# Mutating a minibinder against a Vibrio ferredoxin-type protein

A phenylalanine closed the target's chain, offering a binder both an aromatic ring to lean on and a backbone to hydrogen bond with. It belonged to a 2Fe-2S ferredoxin-type domain-containing protein from Vibrio, at a site that mixed hydrophobic and charged side chains.

Target sequence: MTVELVVNNKTNMVTKGESISDKAHSIEGAEFSCLKGKCGRCLVEVINGELGHLSNSELEFLKLMGLATDGKYRLLCQGIAKSNAVVRKF

The starting minibinder, 68 residues long: SSEEEDRQKLRALRIFVEYVKKNGKPPENAEEFVEYMKRQGVKLPASELAELYESFVEIYLKLLAREG

Predicted complex (target, then binder):
Amino acid sequence: MTVELVVNNKTNMVTKGESISDKAHSIEGAEFSCLKGKCGRCLVEVINGELGHLSNSELEFLKLMGLATDGKYRLLCQGIAKSNAVVRKF
Amino acid sequence: SSEEEDRQKLRALRIFVEYVKKNGKPPENAEEFVEYMKRQGVKLPASELAELYESFVEIYLKLLAREG
Repeated sequence: MTVELVVNNKTNMVTKGESISDKAHSIEGAEFSCLKGKCGRCLVEVINGELGHLSNSELEFLKLMGLATDGKYRLLCQGIAKSNAVVRKF
Repeated sequence: SSEEEDRQKLRALRIFVEYVKKNGKPPENAEEFVEYMKRQGVKLPASELAELYESFVEIYLKLLAREG
């Protein structure tokens, strides 16, 4: 079963429940580097939907940078494709 | 190892945040950041440190712009 992940108006189909880091090489519209929630390259704003629980490394990054930790901002590589989502490069 | 690399990236982030708190602004460019991180004992290649600088500064500047 697939879900739709839209990144900067680029539509990507991802298997439901799949870690986004596993598909990073094929996701259009996103920038990735470390895939470990450490570098911030994949930072996005969540416009619609959600990407599962925030990882511990992601939470630490967001807190240190002064970003909200309620899911409004995500390190995309730490997300899980649970349902349709729309995100935009921060 | 991958775990050591992750630890060094976290160190770099923490040092960056403290630098900005102390100086009121980030390092002026990637070279300055790389030199500073090496002086602080961060064990990452210069190319990786430069990539971290670009990412950290981009986020910092966008946060400033959003706050006014």

The binder met the site with its first and third helices. Helix 1 ran past the target's Lys36, Lys38, Glu60 and Leu64, while helix 3 stretched from Cys39 across Phe61 and Met65 to that terminal residue, Phe90. A script chose the mutations and made each trial on the best design so far, called the template. All structures and binding changes here were computed by a model rather than measured.

## Trial 1: isoleucine 59 to leucine

Changing isoleucine 59 to leucine was predicted to weaken binding greatly. On binder helix 3, Ile59 had nestled among the target's Gly40, Leu43, Phe61, Met65 and Phe90. With leucine, the binder could not be placed reliably. The two side chains are the same size but branch at different carbons, which suggested that shape mattered in this pocket.

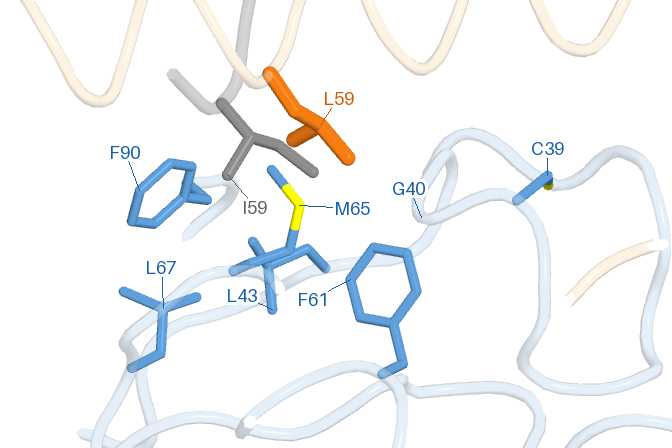
Binder isoleucine 59 (gray) to leucine (orange), with the target's Gly40, Leu43, Phe61, Met65 and Phe90 in blue. In every panel, a dashed line is a polar contact in that particular model; some don't hold up in repeat predictions, and the text doesn't count them.

## Trial 2: isoleucine 59 to valine

With isoleucine 59 changed to valine, predicted affinity was much lower. Valine kept the target's Leu43 and Met65 but no longer reached Gly40, Phe61 or Phe90. Packing around Met65 was reshuffled, and binder Glu58 gained a salt bridge to target Lys89. Valine branches like isoleucine but is a carbon smaller, so it probably left the pocket underfilled.

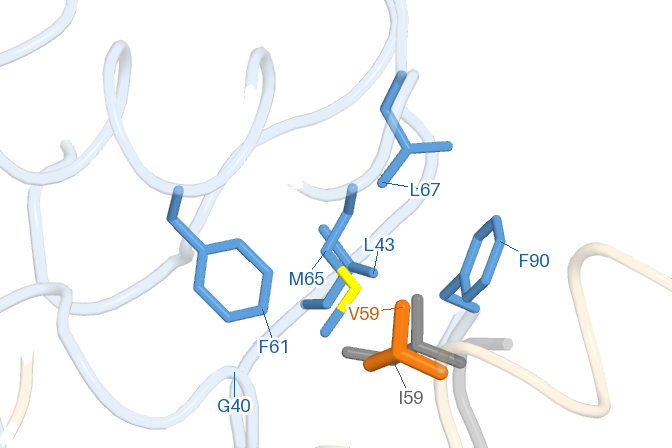
Isoleucine 59 to valine, among target residues Gly40, Leu43, Phe61, Met65 and Phe90.

## Trial 3: isoleucine 59 to threonine

The predicted effect of mutating isoleucine 59 to threonine was strongly negative. No trustworthy complex emerged, so there were no new contacts to inspect. Threonine is about as small as valine and carries a hydroxyl, which plausibly made it a poor match for such oily surroundings.

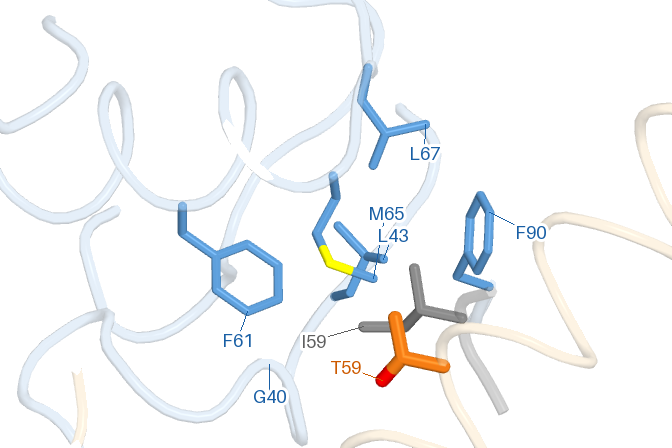
Isoleucine 59 to threonine, with the target's Leu43, Phe61, Met65 and Phe90.

## Trial 4: lysine 9 to alanine

Trimming lysine 9 to alanine left predicted affinity about the same, and the mutation was not kept. Both side chains, on helix 1, rested against target Lys38. The binder's Asp6 and Glu48 gained salt bridges to that lysine, while its Phe56 shifted from target Phe61 to Met65. The long, positive side chain appeared dispensable.

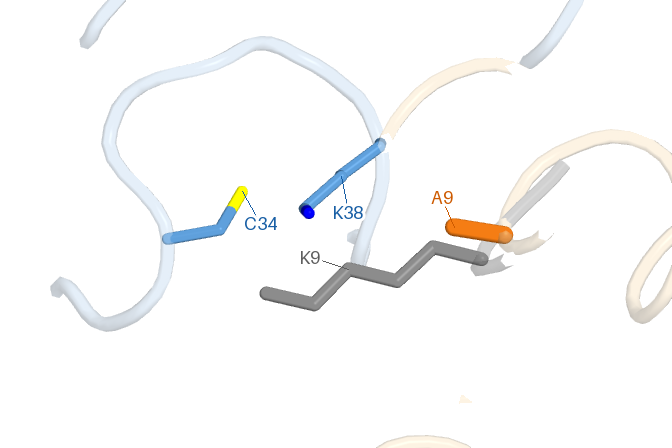
Lysine 9 to alanine, beside the target's Cys34 and Lys38.

## Trial 5: tyrosine 60 to leucine

The mutation of tyrosine 60 to leucine was expected to hurt binding. Tyr60, on helix 3, had only grazed target Met65, and leucine made no lasting contact. Nearby, binder Leu63 lost its hold on target Phe90. The ring may have helped position its neighbors, but its own faint contact hardly explained the result.

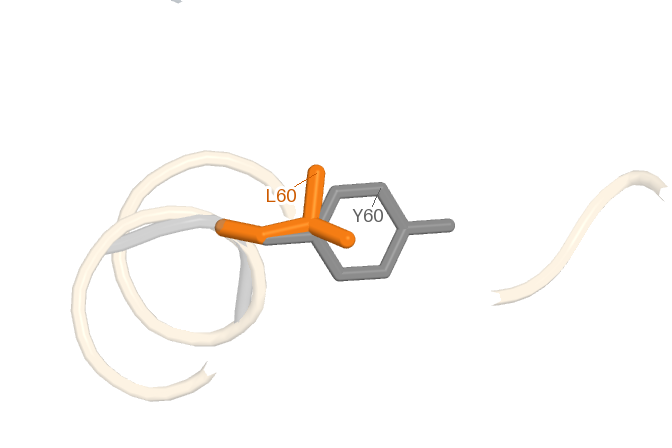
Tyrosine 60 to leucine, with no target residue near enough to be drawn.

## Trial 6: arginine 66 to glycine

Mutating arginine 66 to glycine gave a design that was inferior by the score. From the end of helix 3, Arg66 had formed a salt bridge with target Glu45 and lain against Phe90. Glycine did neither. Arginine seemed suited to this spot because it pairs a charged tip with a stem that can cover an aromatic ring.

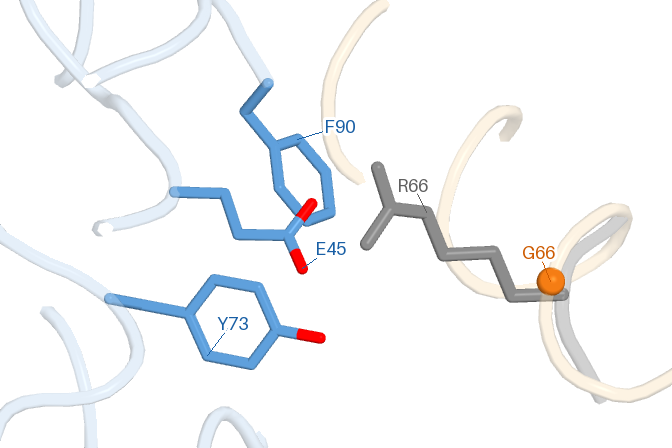
Arginine 66 to glycine, near the target's Glu45, Tyr73 and Phe90.

## Trial 7: leucine 63 to arginine

Changing leucine 63 to arginine was predicted to strengthen binding, and this design became the template. Leu63, on helix 3, had touched the target's Leu67 and Phe90. Arginine gave up Phe90, kept Leu67 and settled against Gly66, making a hydrogen bond to its backbone. That bond was the likely benefit: a long, flexible side chain could cover hydrophobic surface and still deliver a donor to the backbone beside it.

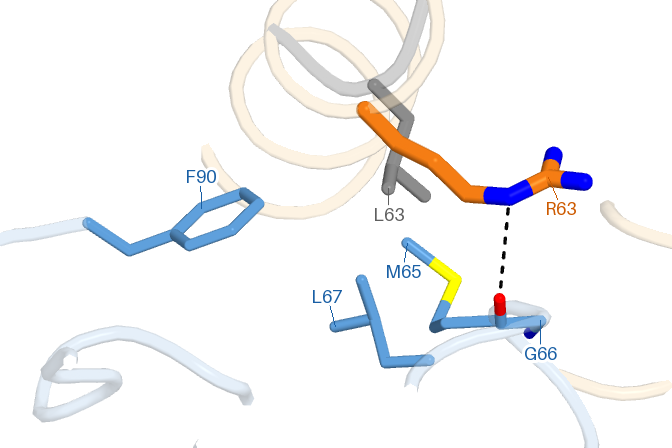
Leucine 63 to arginine, with target residues Met65, Gly66, Leu67 and Phe90.

## Trial 8: glutamate 18 to aspartate

Shortening glutamate 18 to aspartate had a neutral predicted effect, so the Arg63 template stood. Neither acid engaged the target in a sustained way from this helix 1 position, and the charge was preserved. Binder Arg14 slipped off target Leu64 at no evident cost.

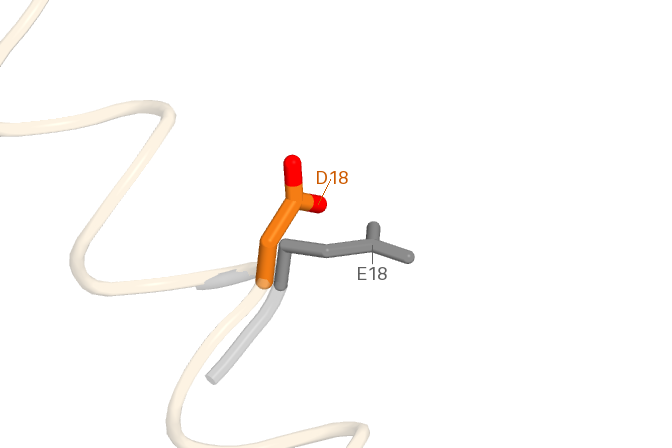
Glutamate 18 to aspartate, with no target residue within drawing range.

## Trial 9: phenylalanine 56 to tryptophan, tyrosine 60 to phenylalanine, lysine 62 to isoleucine

Together, phenylalanine 56 to tryptophan, tyrosine 60 to phenylalanine and lysine 62 to isoleucine made predicted affinity far lower. All lay on helix 3. Phe56 had rested on the target's Cys39 and Phe61, whereas Trp56 hydrogen bonded to the Cys39 backbone and covered Phe61 and Met65. Position 60 had no stable contact before or after.

Ile62 still touched target Phe90 but could not make lysine's hydrogen bond to its backbone, and binder Leu13 lost Met65. The missing bond was a plausible cost, though no mutation could be blamed individually.

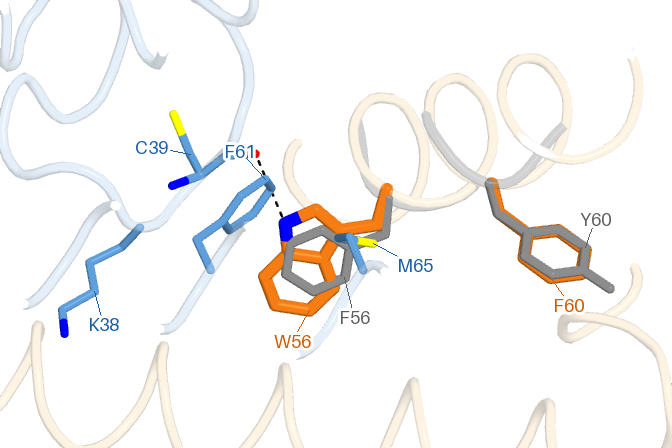
Phenylalanine 56 to tryptophan and tyrosine 60 to phenylalanine, with the target's Lys38, Cys39, Phe61 and Met65.

## Trial 10: arginine 63 to tyrosine

Switching arginine 63 to tyrosine was expected to hurt binding badly. Arginine had lain along the target's Gly66 and Leu67, but the variant found no dependable docking arrangement. Perhaps a rigid ring could not follow the path that arginine took to the Gly66 backbone, although there were no reliable contacts to check this against.

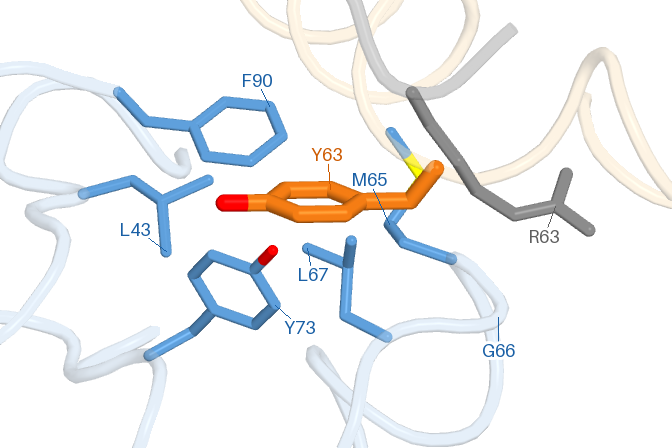
Arginine 63 to tyrosine, overlaid on the template's pose near the target's Met65, Gly66, Leu67 and Phe90.

## Trial 11: leucine 10 to threonine, arginine 14 to lysine, phenylalanine 56 to tryptophan

Combining leucine 10 to threonine, arginine 14 to lysine and phenylalanine 56 to tryptophan left the design level with the template by the score, and it was set aside. On helix 1, position 10 traded packing against target Glu60 for a hydrogen bond to Lys38. Lys14 preserved arginine's salt bridge with Glu60 and its contact with Leu64. Trp56 again bonded to the target's Cys39 backbone and touched Phe61, while binder Leu13 lost Met65. The effects may have been small or may have cancelled.

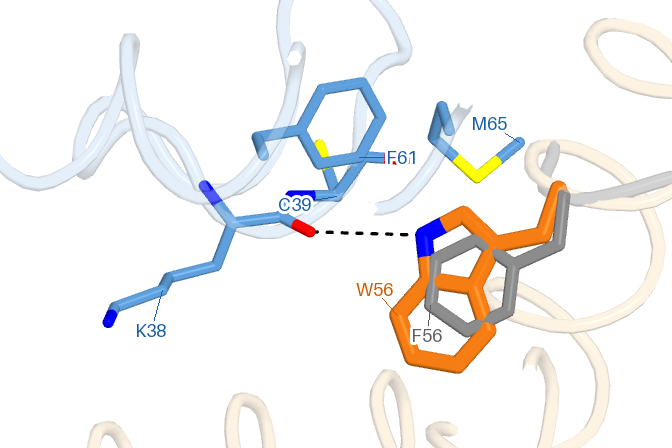
Phenylalanine 56 to tryptophan, beside target residues Lys38, Cys39, Phe61 and Met65.

## Trial 12: valine 17 to isoleucine, glutamate 54 to aspartate, isoleucine 59 to phenylalanine

For valine 17 to isoleucine, glutamate 54 to aspartate and isoleucine 59 to phenylalanine, the joint predicted effect was sharply negative. The binder sat differently on the target. Position 17, on helix 1, moved from target Leu64 to Gly40, and position 54, on helix 3, lost a glancing contact with Arg41. Phe59 met Cys39, Phe61, Leu64 and Met65, abandoning Gly40, Leu43 and Phe90. Earlier trials made position 59 the main suspect, but this one did not isolate it.

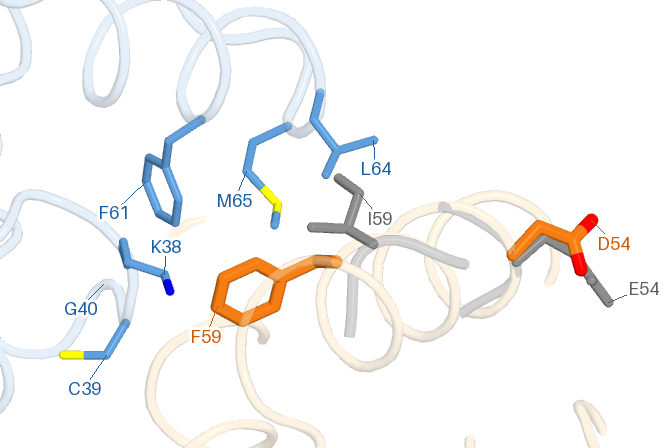
Isoleucine 59 to phenylalanine and glutamate 54 to aspartate, with the old binder laid onto the new pose near the target's Cys39, Phe61, Leu64 and Met65.

## Trial 13: isoleucine 59 to tyrosine

On its own, isoleucine 59 to tyrosine was predicted to weaken binding severely. The binder's placement became uncertain, as it had with leucine and threonine. A large ring with a polar tip was probably more than the pocket between the target's Leu43, Phe61 and Met65 could accept.

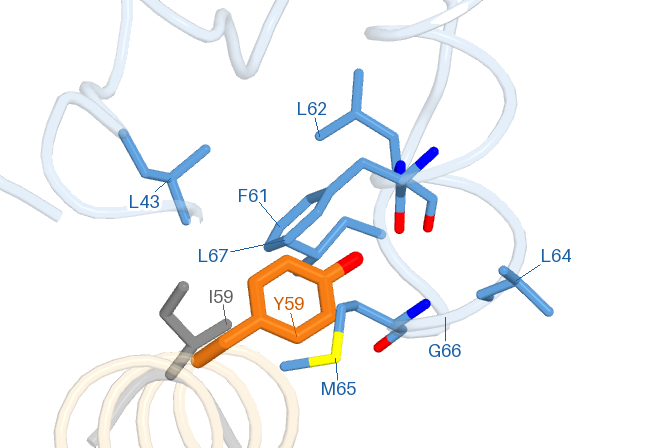
Isoleucine 59 to tyrosine, superimposed on the template's pose among the target's Leu43, Phe61, Leu64, Met65 and Leu67.

## Trial 14: leucine 10 to isoleucine, leucine 13 to methionine, arginine 63 to methionine

The design carrying leucine 10 to isoleucine, leucine 13 to methionine and arginine 63 to methionine was far inferior by the score. Position 10 shifted from target Glu60 to Lys38, while Met13, also on helix 1, retained leucine's contacts with Phe61, Leu64 and Met65. Met63 spread over Met65, Gly66, Leu67 and Phe90 but lacked the backbone hydrogen bond.

Elsewhere, binder Val17 came away from target Leu64, and binder Phe56 from Cys39 and Phe61. Any of these losses could have contributed.

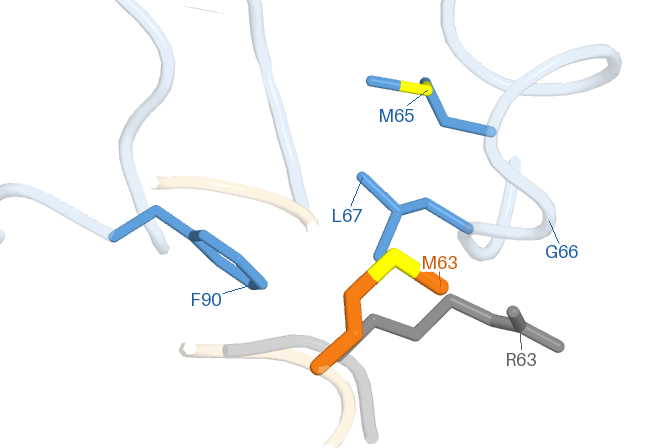
Arginine 63 to methionine, with the target's Met65, Gly66, Leu67 and Phe90.

## Trial 15: arginine 14 to glutamate

Reversing a charge, arginine 14 to glutamate, left predicted binding essentially unchanged, and the template kept its arginine. The salt bridge with target Glu60 gave way to a close approach of negative charges, while contact with Leu64 survived. The contacts did not explain this tolerance, though water may have screened the charges.

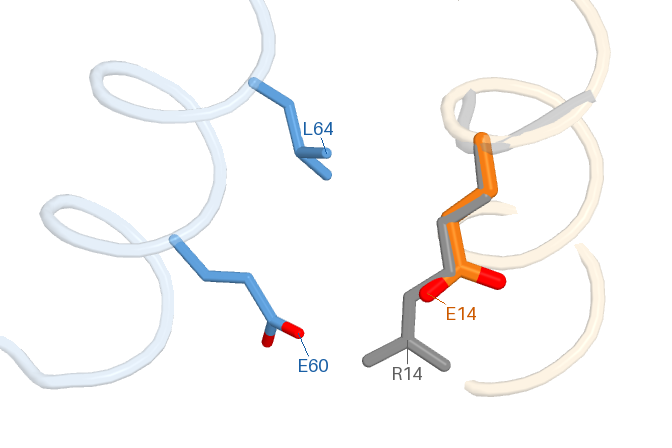
Arginine 14 to glutamate, next to the target's Glu60 and Leu64.

## Trial 16: aspartate 6 to tryptophan, leucine 10 to asparagine, lysine 62 to tryptophan

Predicted affinity was much lower after mutating aspartate 6 to tryptophan, leucine 10 to asparagine and lysine 62 to tryptophan. On helix 1, position 6 kept target Lys36 but lost Lys38, and Asn10 left Glu60 to hydrogen bond with Lys38. Trp62 lay against Leu67, Tyr73 and Phe90 without lysine's backbone bond. Binder Arg66 lost Phe90 and ended up near the like-charged target Arg88. The bulky Trp62 may have displaced it, but the mutations' effects could not be separated.

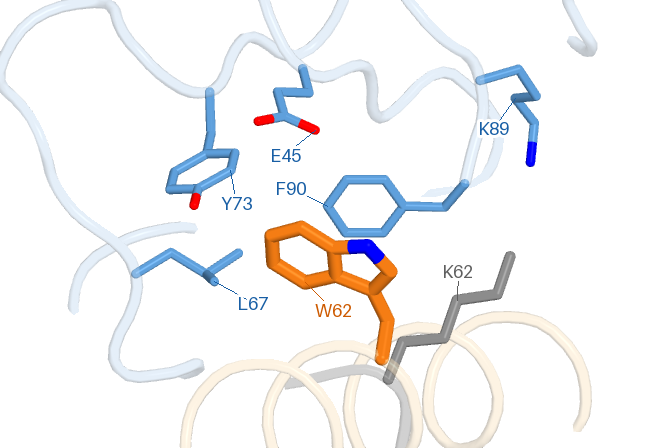
Lysine 62 to tryptophan, among target residues Glu45, Leu67, Tyr73, Lys89 and Phe90.

## Trial 17: aspartate 6 to asparagine

Changing aspartate 6 to asparagine had a large negative predicted effect. Both residues touched the target's Lys36 and Lys38, and the only contact lost was between binder Arg14 and target Leu64, which had been harmless in trial 8. The mutation removed a negative charge near those lysines, but the contacts did not account for so large a drop.

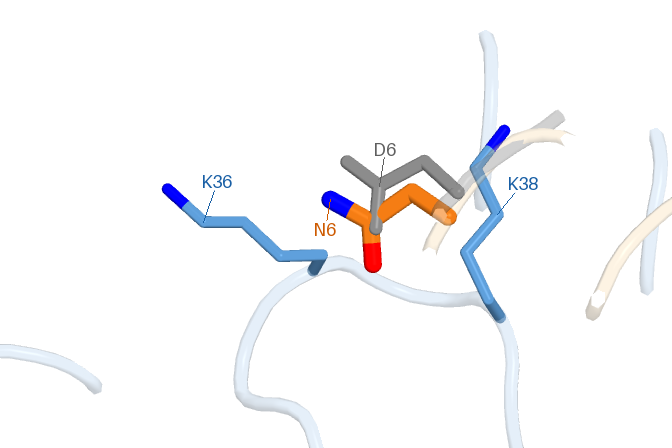
Aspartate 6 to asparagine, beside the target's Lys36 and Lys38.

## Trial 18: aspartate 6 to glycine, serine 55 to isoleucine, phenylalanine 56 to tryptophan

Aspartate 6 to glycine, serine 55 to isoleucine and phenylalanine 56 to tryptophan were together expected to help binding, and all entered the template. Gly6 merely brushed target Lys38. On helix 3, Ser55 had hydrogen bonded to the target's Cys39 backbone, whereas Ile55 lay across Cys39, Gly40 and Arg41. Trp56, whose ring has a donor that phenylalanine lacks, now supplied a bond to that backbone while covering Phe61 and Met65. Binder Glu51 also gained a hydrogen bond to Ser33 and a salt bridge with Arg41.

One reading was that tryptophan took over serine's job and freed position 55 for packing. No mutation could take the credit alone, however, and Trp56 had already appeared in both a losing and a neutral combination.

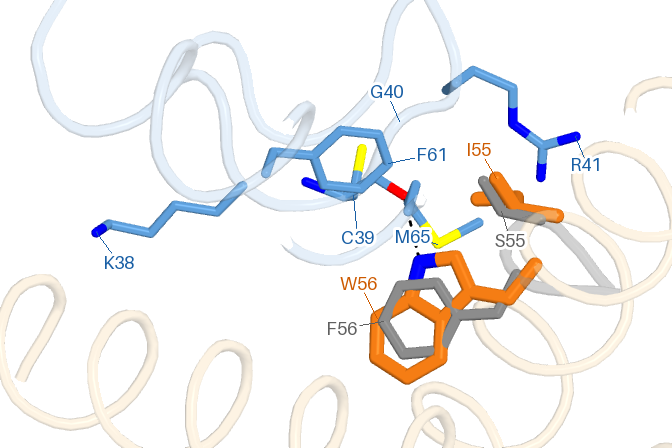
Phenylalanine 56 to tryptophan and serine 55 to isoleucine, with the target's Cys39, Gly40, Arg41, Phe61 and Met65.

## Trial 19: lysine 9 to methionine

Mutating lysine 9 to methionine made no clear difference to predicted affinity, and it was not carried forward. In this template Lys9 only skimmed the target's Cys34 and Lys38. Methionine sat more closely against both, but binder Trp56 lost contact with target Phe61, which may have offset any gain.

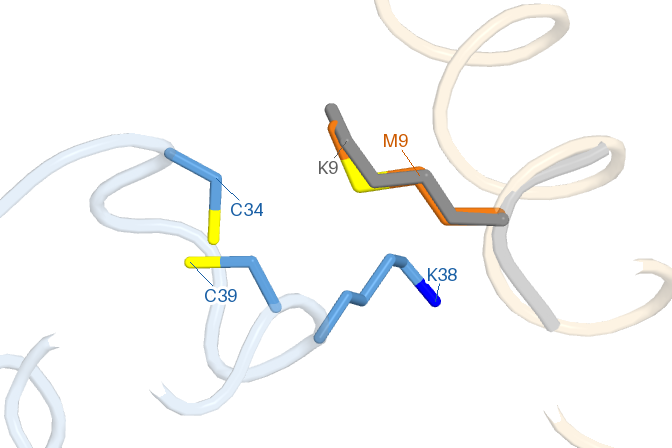
Lysine 9 to methionine, near target residues Cys34, Lys38 and Cys39.

## The final design

The best design came from trial 18 and was superior to the start by the score. It carried aspartate 6 to glycine, serine 55 to isoleucine, phenylalanine 56 to tryptophan and leucine 63 to arginine.

Final sequence: SSEEEGRQKLRALRIFVEYVKKNGKPPENAEEFVEYMKRQGVKLPASELAELYEIWVEIYLKRLAREG

Its interface was predicted with confidence. In this complex, binder Arg63 directed its hydrogen bond to the backbone of target Met65, and binder Arg66 also bonded to Tyr73.

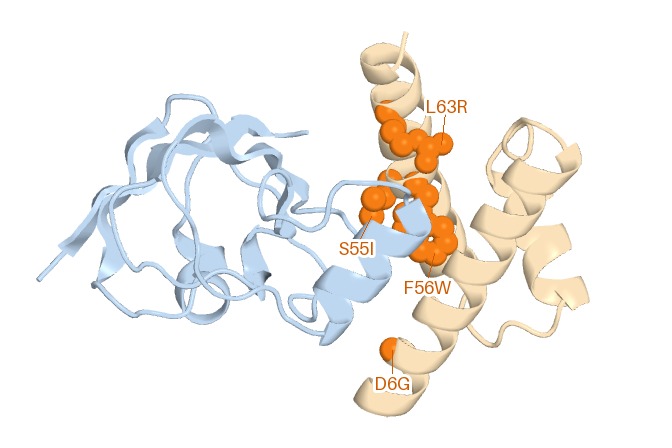
The whole final complex, with the target pale blue, the binder pale orange and the side chains that differ from the start as orange spheres.

## What this target wants from a binder

Above all, the predictions favored isoleucine at binder position 59, seated among the target's Gly40, Leu43, Phe61, Met65 and Phe90. Smaller, differently branched, polar and aromatic replacements all fared much worse. Hydrophobic side chains extended this core, with binder Leu13 and Val17 over target Leu64, and Leu52 on Cys39. Ile55 and Trp56, favored as a set with Gly6, combined packing with a bond to the Cys39 backbone.

Toward the end of helix 3, the predictions preferred long side chains tipped with hydrogen bond donors: Arg63 for the target backbone at Met65 and Gly66, Arg66 for Glu45 and Phe90, and, less certainly, Lys62 for the Phe90 backbone. They argued against tyrosine at 63, glycine at 66 and leucine at 60, and combinations that put hydrophobic residues at 62 or 63 also did poorly.

Binder positions 9, 14 and 18 tolerated the changes tried. Position 6 remained unexplained, since asparagine was strongly disfavored while the equally uncharged glycine belonged to the best design.